This site on the terminal repeat-encoded protein poses a mixed chemical problem. Its strands offer greasy side chains right beside a run of lysine and arginine, while a neighbouring helix presents acids and small polar groups. A nanobody has to suit all three kinds of surface at once. The binding effects described here all come from computed structures, and none has been measured.

Target sequence: MSQFFTYTVYHTETAKVVAKNLFDASLVHLINKMIEKDIVKDINLEYYMNTRGVVIDMSRLLDDIESQGVFLFKRKLHG

Starting nanobody: QVQLVESGGGLVQAGGSLRLSCAASGYTDSLKWMGWYRQAPGKERELVAGIIFNNGDTYYADSVKGRFTISRDNAKNTVYLQMNSLKPEDTAVYYCAAFYSDDDDTFYWGQGTQVTVSS

Computed backbone of the complex, before any changes:
Amino acid sequence: MSQFFTYTVYHTETAKVVAKNLFDASLVHLINKMIEKDIVKDINLEYYMNTRGVVIDMSRLLDDIESQGVFLFKRKLHG
Amino acid sequence: QVQLVESGGGLVQAGGSLRLSCAASGYTDSLKWMGWYRQAPGKERELVAGIIFNNGDTYYADSVKGRFTISRDNAKNTVYLQMNSLKPEDTAVYYCAAFYSDDDDTFYWGQGTQVTVSS
Repeated sequence: MSQFFTYTVYHTETAKVVAKNLFDASLVHLINKMIEKDIVKDINLEYYMNTRGVVIDMSRLLDDIESQGVFLFKRKLHG
Repeated sequence: QVQLVESGGGLVQAGGSLRLSCAASGYTDSLKWMGWYRQAPGKERELVAGIIFNNGDTYYADSVKGRFTISRDNAKNTVYLQMNSLKPEDTAVYYCAAFYSDDDDTFYWGQGTQVTVSS
């Protein structure tokens, strides 16, 4: 199995890239930092995770963040 | 070859209404988000409203909440901005933008449509 996703993060208001080619774990880490800084609001990551702390509903997480008008995410499939 | 075509701008009296439209053409299978930005003379371009195409979730700048409504027509890859209770400070060039999840690294932009609100 060789397929995987990477993500590029855009700041919505400026249309500029914030981070390129992140794997899932790096993306979640970035999102957590943005939550800690109160840039991303009203998100509890636990609602998107399994009991082991792994995000299993990435699409819903990203959609909920994009609705805030702060970031847009480009997902790219590899393999 | 994504192309965005805006329409609906014009001159309107304060308190009036306008409806902007933006149609996306070309490759559309990965259209994820469309939004409206505006830029007044001497100011930075600002995001006014946006909509997520797959679920319809919307965003509004505080300055337009309750007065502007963004909506979509997925069959036509078109978004609308209904602008009510217009004020002179809403005067700007309004730009449509589109964001594609599986395309190259860019937003796509329309050419802009002038909105002028007279007192």

Numbering runs sequentially along each chain, not by an antibody scheme. At the start, the binder's W33, F99 and F107 gather around the target's L72, with both phenylalanines also reaching its Y10. The binder's K32 forms a salt bridge with the target's E66, and CDR2 lies along the same helix. Each trial edits the incumbent, the best design so far, and is compared with it.

## Trial 1: D57→Y, D103→E, F107→L

With D57→Y in CDR2 and D103→E and F107→L in CDR3, the modelled interaction gets weaker. The F107 ring lies against the target's Y10, A15 and L72, whereas leucine reaches only A15. Position 57 loses its hydrogen bond to the target's S67, and position 103 its backbone bond to K74. Any of these losses could outweigh removing D57's negative charge from beside the target's D64.

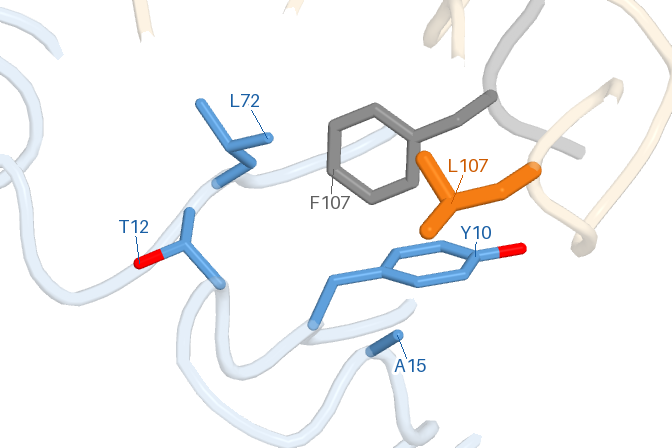
F107→L near the target's Y10, T12, A15 and L72, with the old side chain gray, the new one orange and target residues blue. In every panel, a dashed line is a polar contact in that particular model; some don't hold up in repeat predictions, and the text doesn't count them.

## Trial 2: N54→Y, F107→R

Pairing N54→Y in CDR2 with F107→R makes the modelled interaction far weaker. No reliable binding arrangement emerges, so the new contacts are unknown. N54 had hydrogen-bonded to the target's D63, and arginine at 107 plausibly suits the greasy patch poorly, since burying a charge is costly.

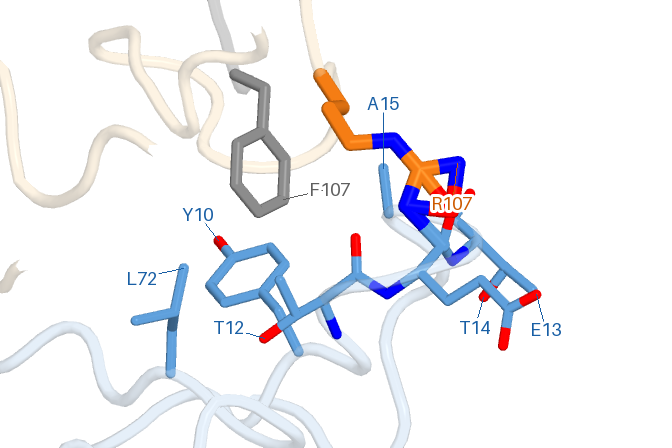
F107→R with the target's Y10, T12, E13, T14, A15 and L72.

## Trial 3: S101→D, T106→G

The CDR3 edits S101→D and T106→G strengthen the modelled interaction, and both carry forward. T106 only grazed the target's Y10, while G106 makes a backbone hydrogen bond to K74, perhaps because glycine lets the loop bend more freely. D101, like the serine before it, just brushes the target's R75, though its charge suits that basic strand.

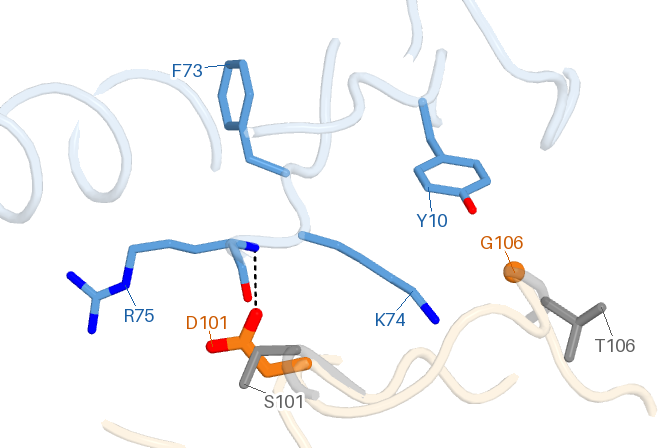
T106→G and S101→D beside the target's Y10, F73, K74 and R75.

## Trial 4: D57→S, F99→N

The modelled interaction weakens under D57→S and F99→N. The F99 ring spans the target's Y10, L72, F73 and K74, but the small, polar asparagine keeps only L72, probably leaving greasy surface poorly covered. S57 still touches the target's S67 without the hydrogen bond, and G106's new bond disappears.

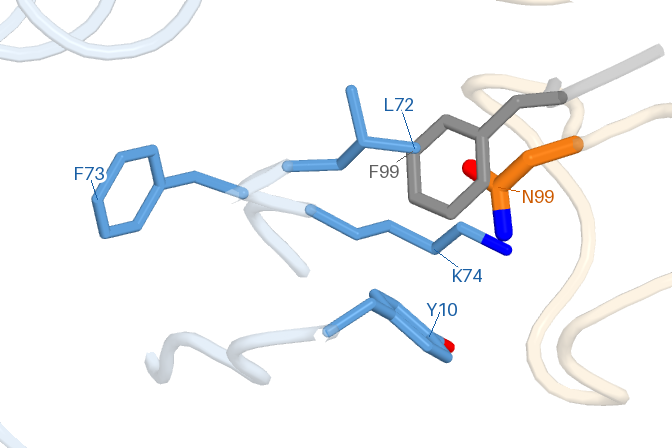
F99→N with the target's Y10, L72, F73 and K74.

## Trial 5: F99→L, D104→N

F99→L together with D104→N leaves the modelled interaction about the same, so the incumbent stays. Leucine gives up the target's F73 and K74 but holds Y10 and L72, which may be the contacts that matter. N104 makes a backbone bond to K74, which D104 only skimmed, and the binder's D102 gains one as G106 loses its own.

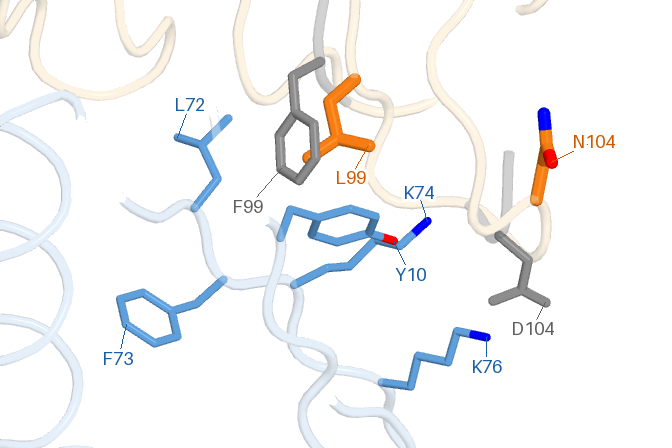
F99→L and D104→N near the target's Y10, L72, F73, K74 and K76.

## Trial 6: K32→E, N54→D, F99→K

After K32→E in CDR1, N54→D and F99→K, the modelled interaction is much weaker. The nanobody adopts a different pose. E32 pairs with the target's K76 in place of E66, and D54 drifts toward its K20 and N21. K99 leaves the greasy patch and hydrogen-bonds to the target's H78, close to the like charge of K76. Reversing one charge and adding another to that patch probably both disfavor the original pose.

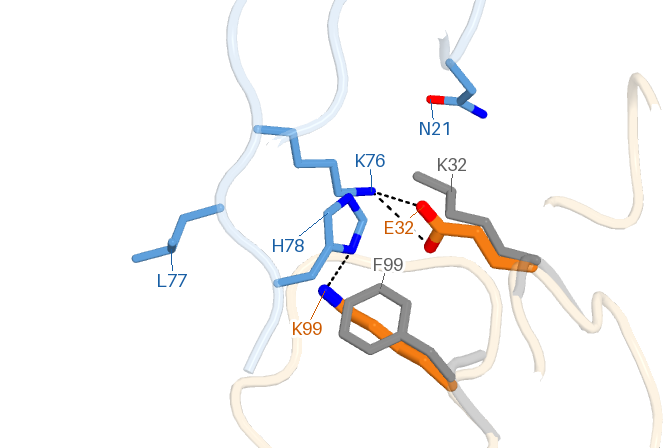
F99→K and K32→E near the target's N21, K76, L77 and H78, with the old binder laid onto the new pose.

## Trial 7: K32→F, N55→L, D57→T

Combining K32→F with N55→L and D57→T in CDR2 sharply weakens the modelled interaction. F32 rests against the target's E66 and L72, but cannot reproduce lysine's salt bridge to E66 or its hydrogen bond to the F73 backbone. L55 finds no lasting contact, and T57 lacks the bond to the target's S67. Added grease seems a poor substitute for these polar links.

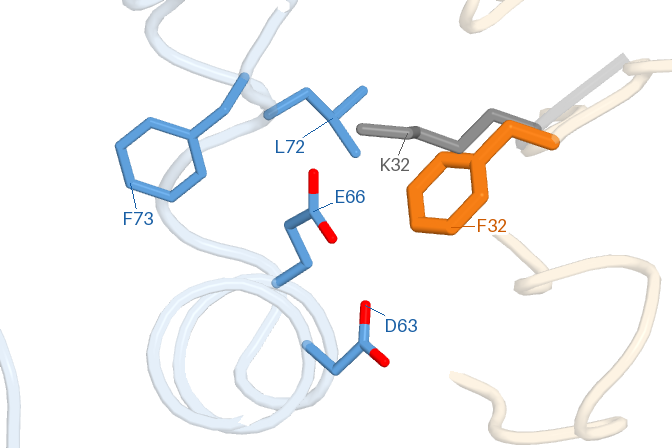
K32→F among the target's D63, E66, L72 and F73.

## Trial 8: F99→Q, F107→E

Making F99→Q and F107→E leaves a far weaker modelled interaction. The complex has no dependable pose to inspect. Both rings had covered the target's Y10 and L72, and polar or charged replacements would be expected to prefer water to that surface.

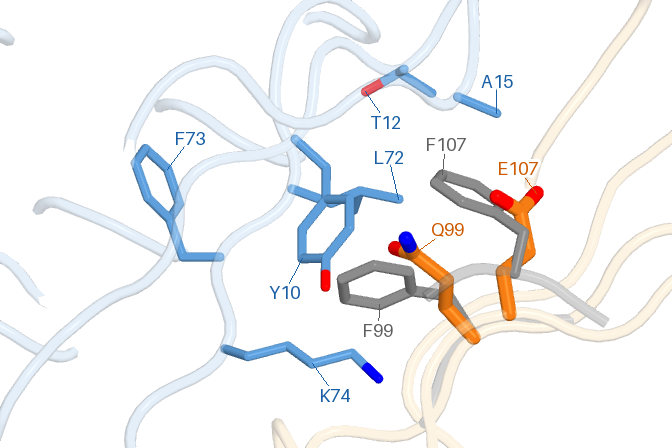
F99→Q and F107→E laid onto the earlier design's pose, with the target's Y10, T12, A15, L72, F73 and K74.

## Trial 9: F99→H, D103→M

F99→H and D103→M yield a weaker modelled interaction. Histidine keeps the target's Y10, L72 and K74, losing F73, and M103 only glances off K74 and K76, where D103 had no stable partner. New hydrogen bonds form elsewhere, so the contacts do not readily explain the decline. Histidine's polarity, or the loss of an acid near the target's lysines, may contribute.

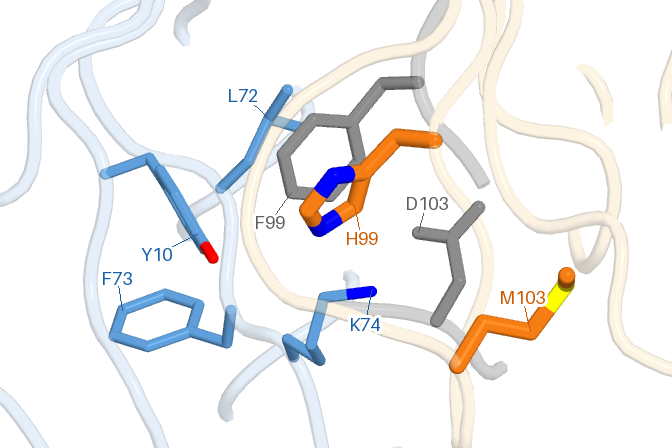
F99→H and D103→M beside the target's Y10, L72, F73 and K74.

## Trial 10: Y100→L, D105→N

With Y100→L and D105→N in CDR3, the modelled interaction gets stronger, and this design becomes the incumbent. Position 100 keeps its backbone bond to the target's K74, and N105 adds one where D105 made only passing contact. In the framework, L47 gains a backbone bond to the target's E13. The loop may simply sit better, though neither edit can be credited alone.

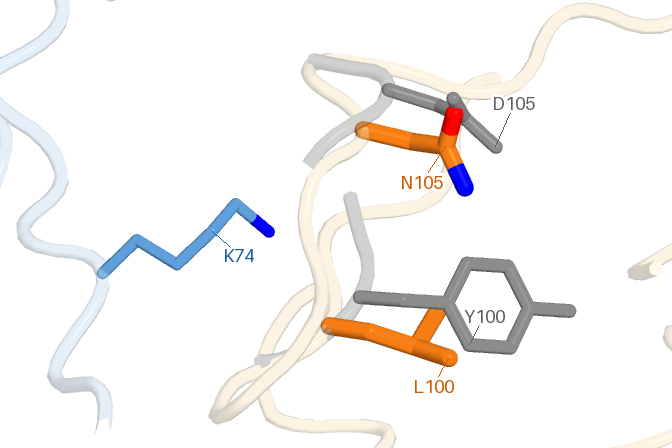
D105→N and Y100→L beside the target's K74.

## Trial 11: D57→H, L100→D

Introducing D57→H and L100→D weakens the modelled interaction. Locally, little looks amiss: H57 hydrogen-bonds to the target's S67, which D57 now merely touches, and D100 retains the backbone bond to K74. The losses are in the framework, where R45 and L47 give up bonds to the target's T14 and E13, suggesting a subtle shift in seating.

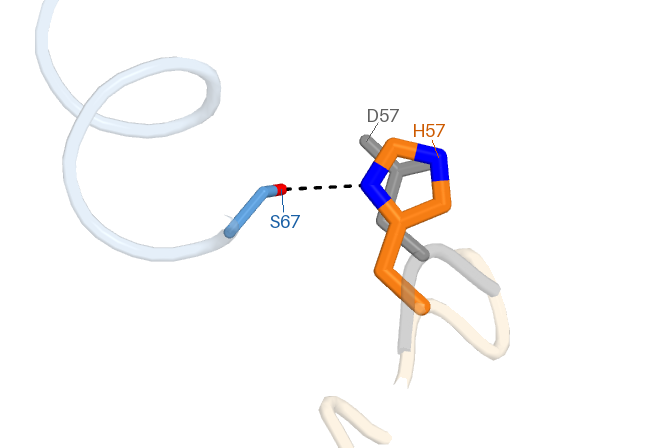
D57→H next to the target's S67.

## Trial 12: D101→W, D104→Y

The modelled interaction becomes much weaker with D101→W and D104→Y. In the incumbent, D101 lies against the target's R75 and hydrogen-bonds to its backbone, while D104 forms a salt bridge with K76. W101 makes a backbone-to-backbone bond with R75, and Y104 leans on K76 without the charge pairing. This basic stretch appears to favor acids over large rings.

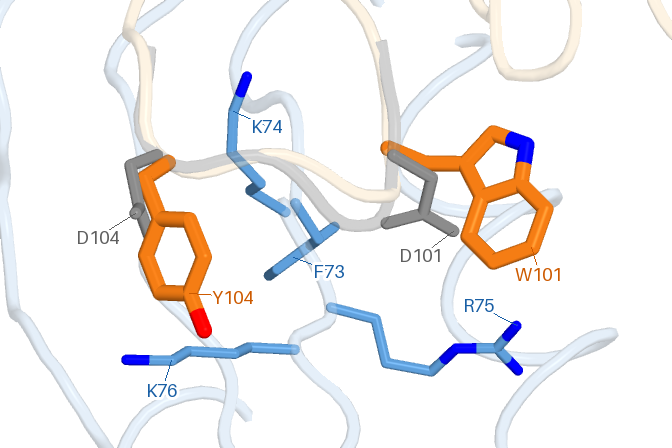
D101→W and D104→Y along the target's F73, K74, R75 and K76.

## Trial 13: F99→L, L100→F

Swapping neighbours through F99→L and L100→F leaves the modelled interaction essentially unchanged, and neither edit is kept. L99 again holds the target's Y10 and L72, while the binder's K32 picks up contact with F73. F100 preserves the bond to the target's K74, which uses the backbone and needs no particular side chain.

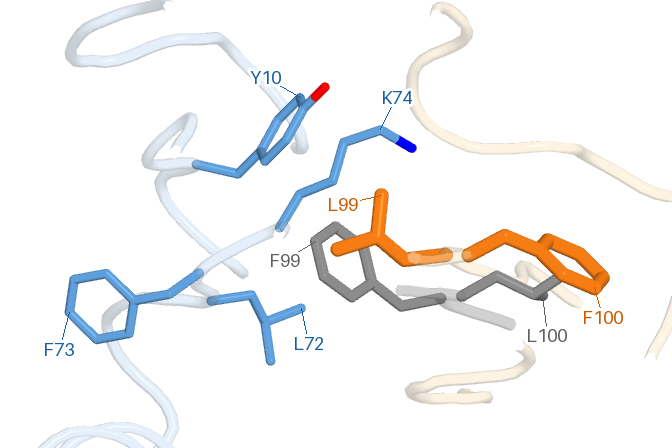
F99→L and L100→F with the target's Y10, L72, F73 and K74.

## Trial 14: D101→S, G106→R

D101→S and G106→R produce a far weaker modelled interaction. Serine loses aspartate's hold on the target's R75, and R106, like glycine in the incumbent, scarcely reaches Y10 and K74. The binder's D104 also loses its salt bridge, and N105 its backbone bond. A bulky positive residue replacing glycine may distort the loop, and it is an awkward neighbour for a basic strand.

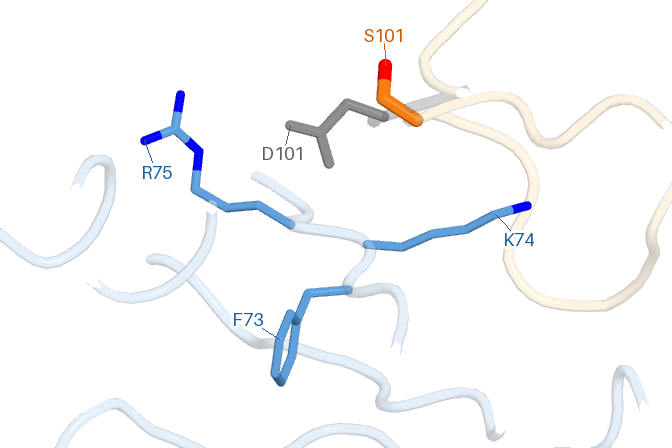
D101→S beside the target's F73, K74 and R75.

## Trial 15: I52→T, N54→R, F99→L

Under I52→T and N54→R in CDR2, plus F99→L, the modelled interaction grows stronger, and all three edits are kept. R54 turns a hydrogen bond with the target's D63 into a salt bridge. T52 largely gives up isoleucine's contact with the target's E66 and S67, and L99 holds Y10 and L72. Since F99→L appeared earlier in trials with no net change, the new charge pair is the likeliest source of the gain, though it is not tested alone.

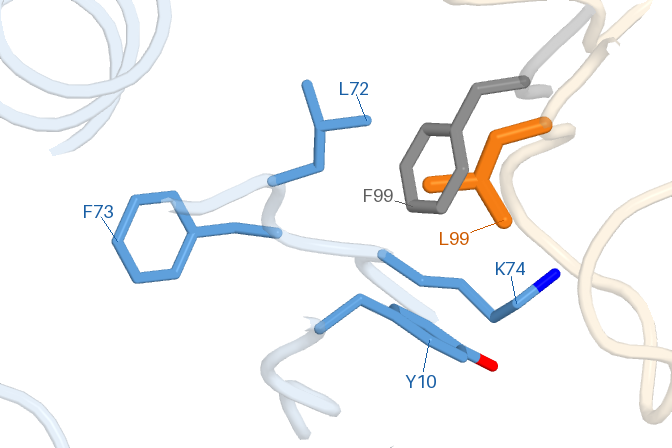
F99→L against the target's Y10, L72, F73 and K74.

## Trial 16: W33→F, D57→L, D102→T

W33→F in CDR1, D57→L and D102→T greatly weaken the modelled interaction. The smaller ring at 33 keeps the target's T12 but trades L72 for F71, and the binder's F107 loses L72 too. T102 only brushes R75, whereas D102 bonded to the backbones of the target's R75 and L77. L57 still touches the target's S67. Loosening both the greasy patch and the strand contacts probably outweighs a new salt bridge from R54 to the target's E66.

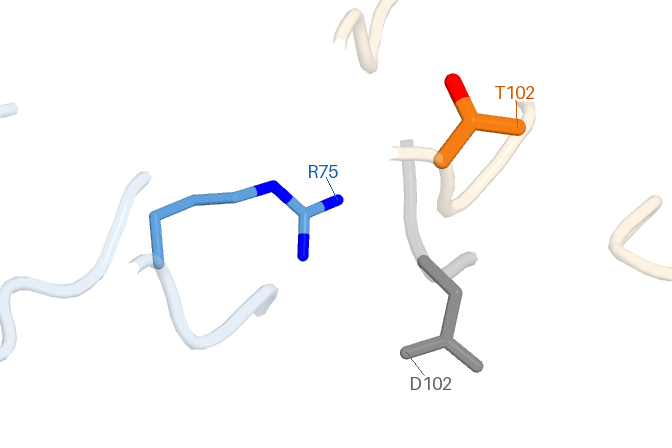
D102→T near the target's R75, with the old binder laid onto the new pose.

## What the target wants

The best design is that of trial 15, carrying I52→T, N54→R, F99→L, Y100→L, S101→D, D105→N and T106→G. Its modelled interaction is far stronger than the starting design's, and its interface is predicted with confidence.

Final nanobody: QVQLVESGGGLVQAGGSLRLSCAASGYTDSLKWMGWYRQAPGKERELVAGITFRNGDTYYADSVKGRFTISRDNAKNTVYLQMNSLKPEDTAVYYCAALLDDDDNGFYWGQGTQVTVSS

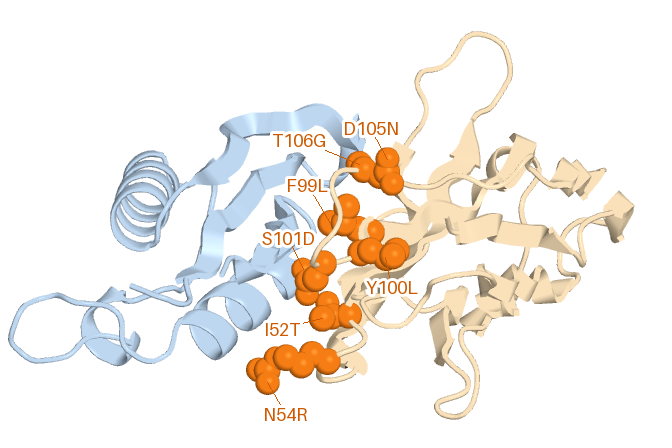
The whole final complex, with the target pale blue, the binder pale orange and the side chains that differ from the start as orange spheres.

Because edits always came in groups, preferences at single positions are inferences. The predictions favor a hydrophobic core over the target's Y10 and L72: tryptophan at binder position 33, leucine or phenylalanine at 99, and phenylalanine at 107. Alongside it, the framework's Y37 and L47 hold the target's T12 and E13.

Along the target's K74 to L77, they favor aspartates at binder positions 101 to 104 and glycine at 106, with backbone bonds to K74 from L100 and N105. The acidic helix suits the opposite charge, with the binder's K32 meeting E66 and R54 meeting D63. D57 is best left alone, as every trial that changed it fared worse, for reasons the contacts leave unclear.

The predictions argue against polar or charged side chains at 99 and 107, losing the positive charge at 32, and bulky replacements for the CDR3 acids or glycine.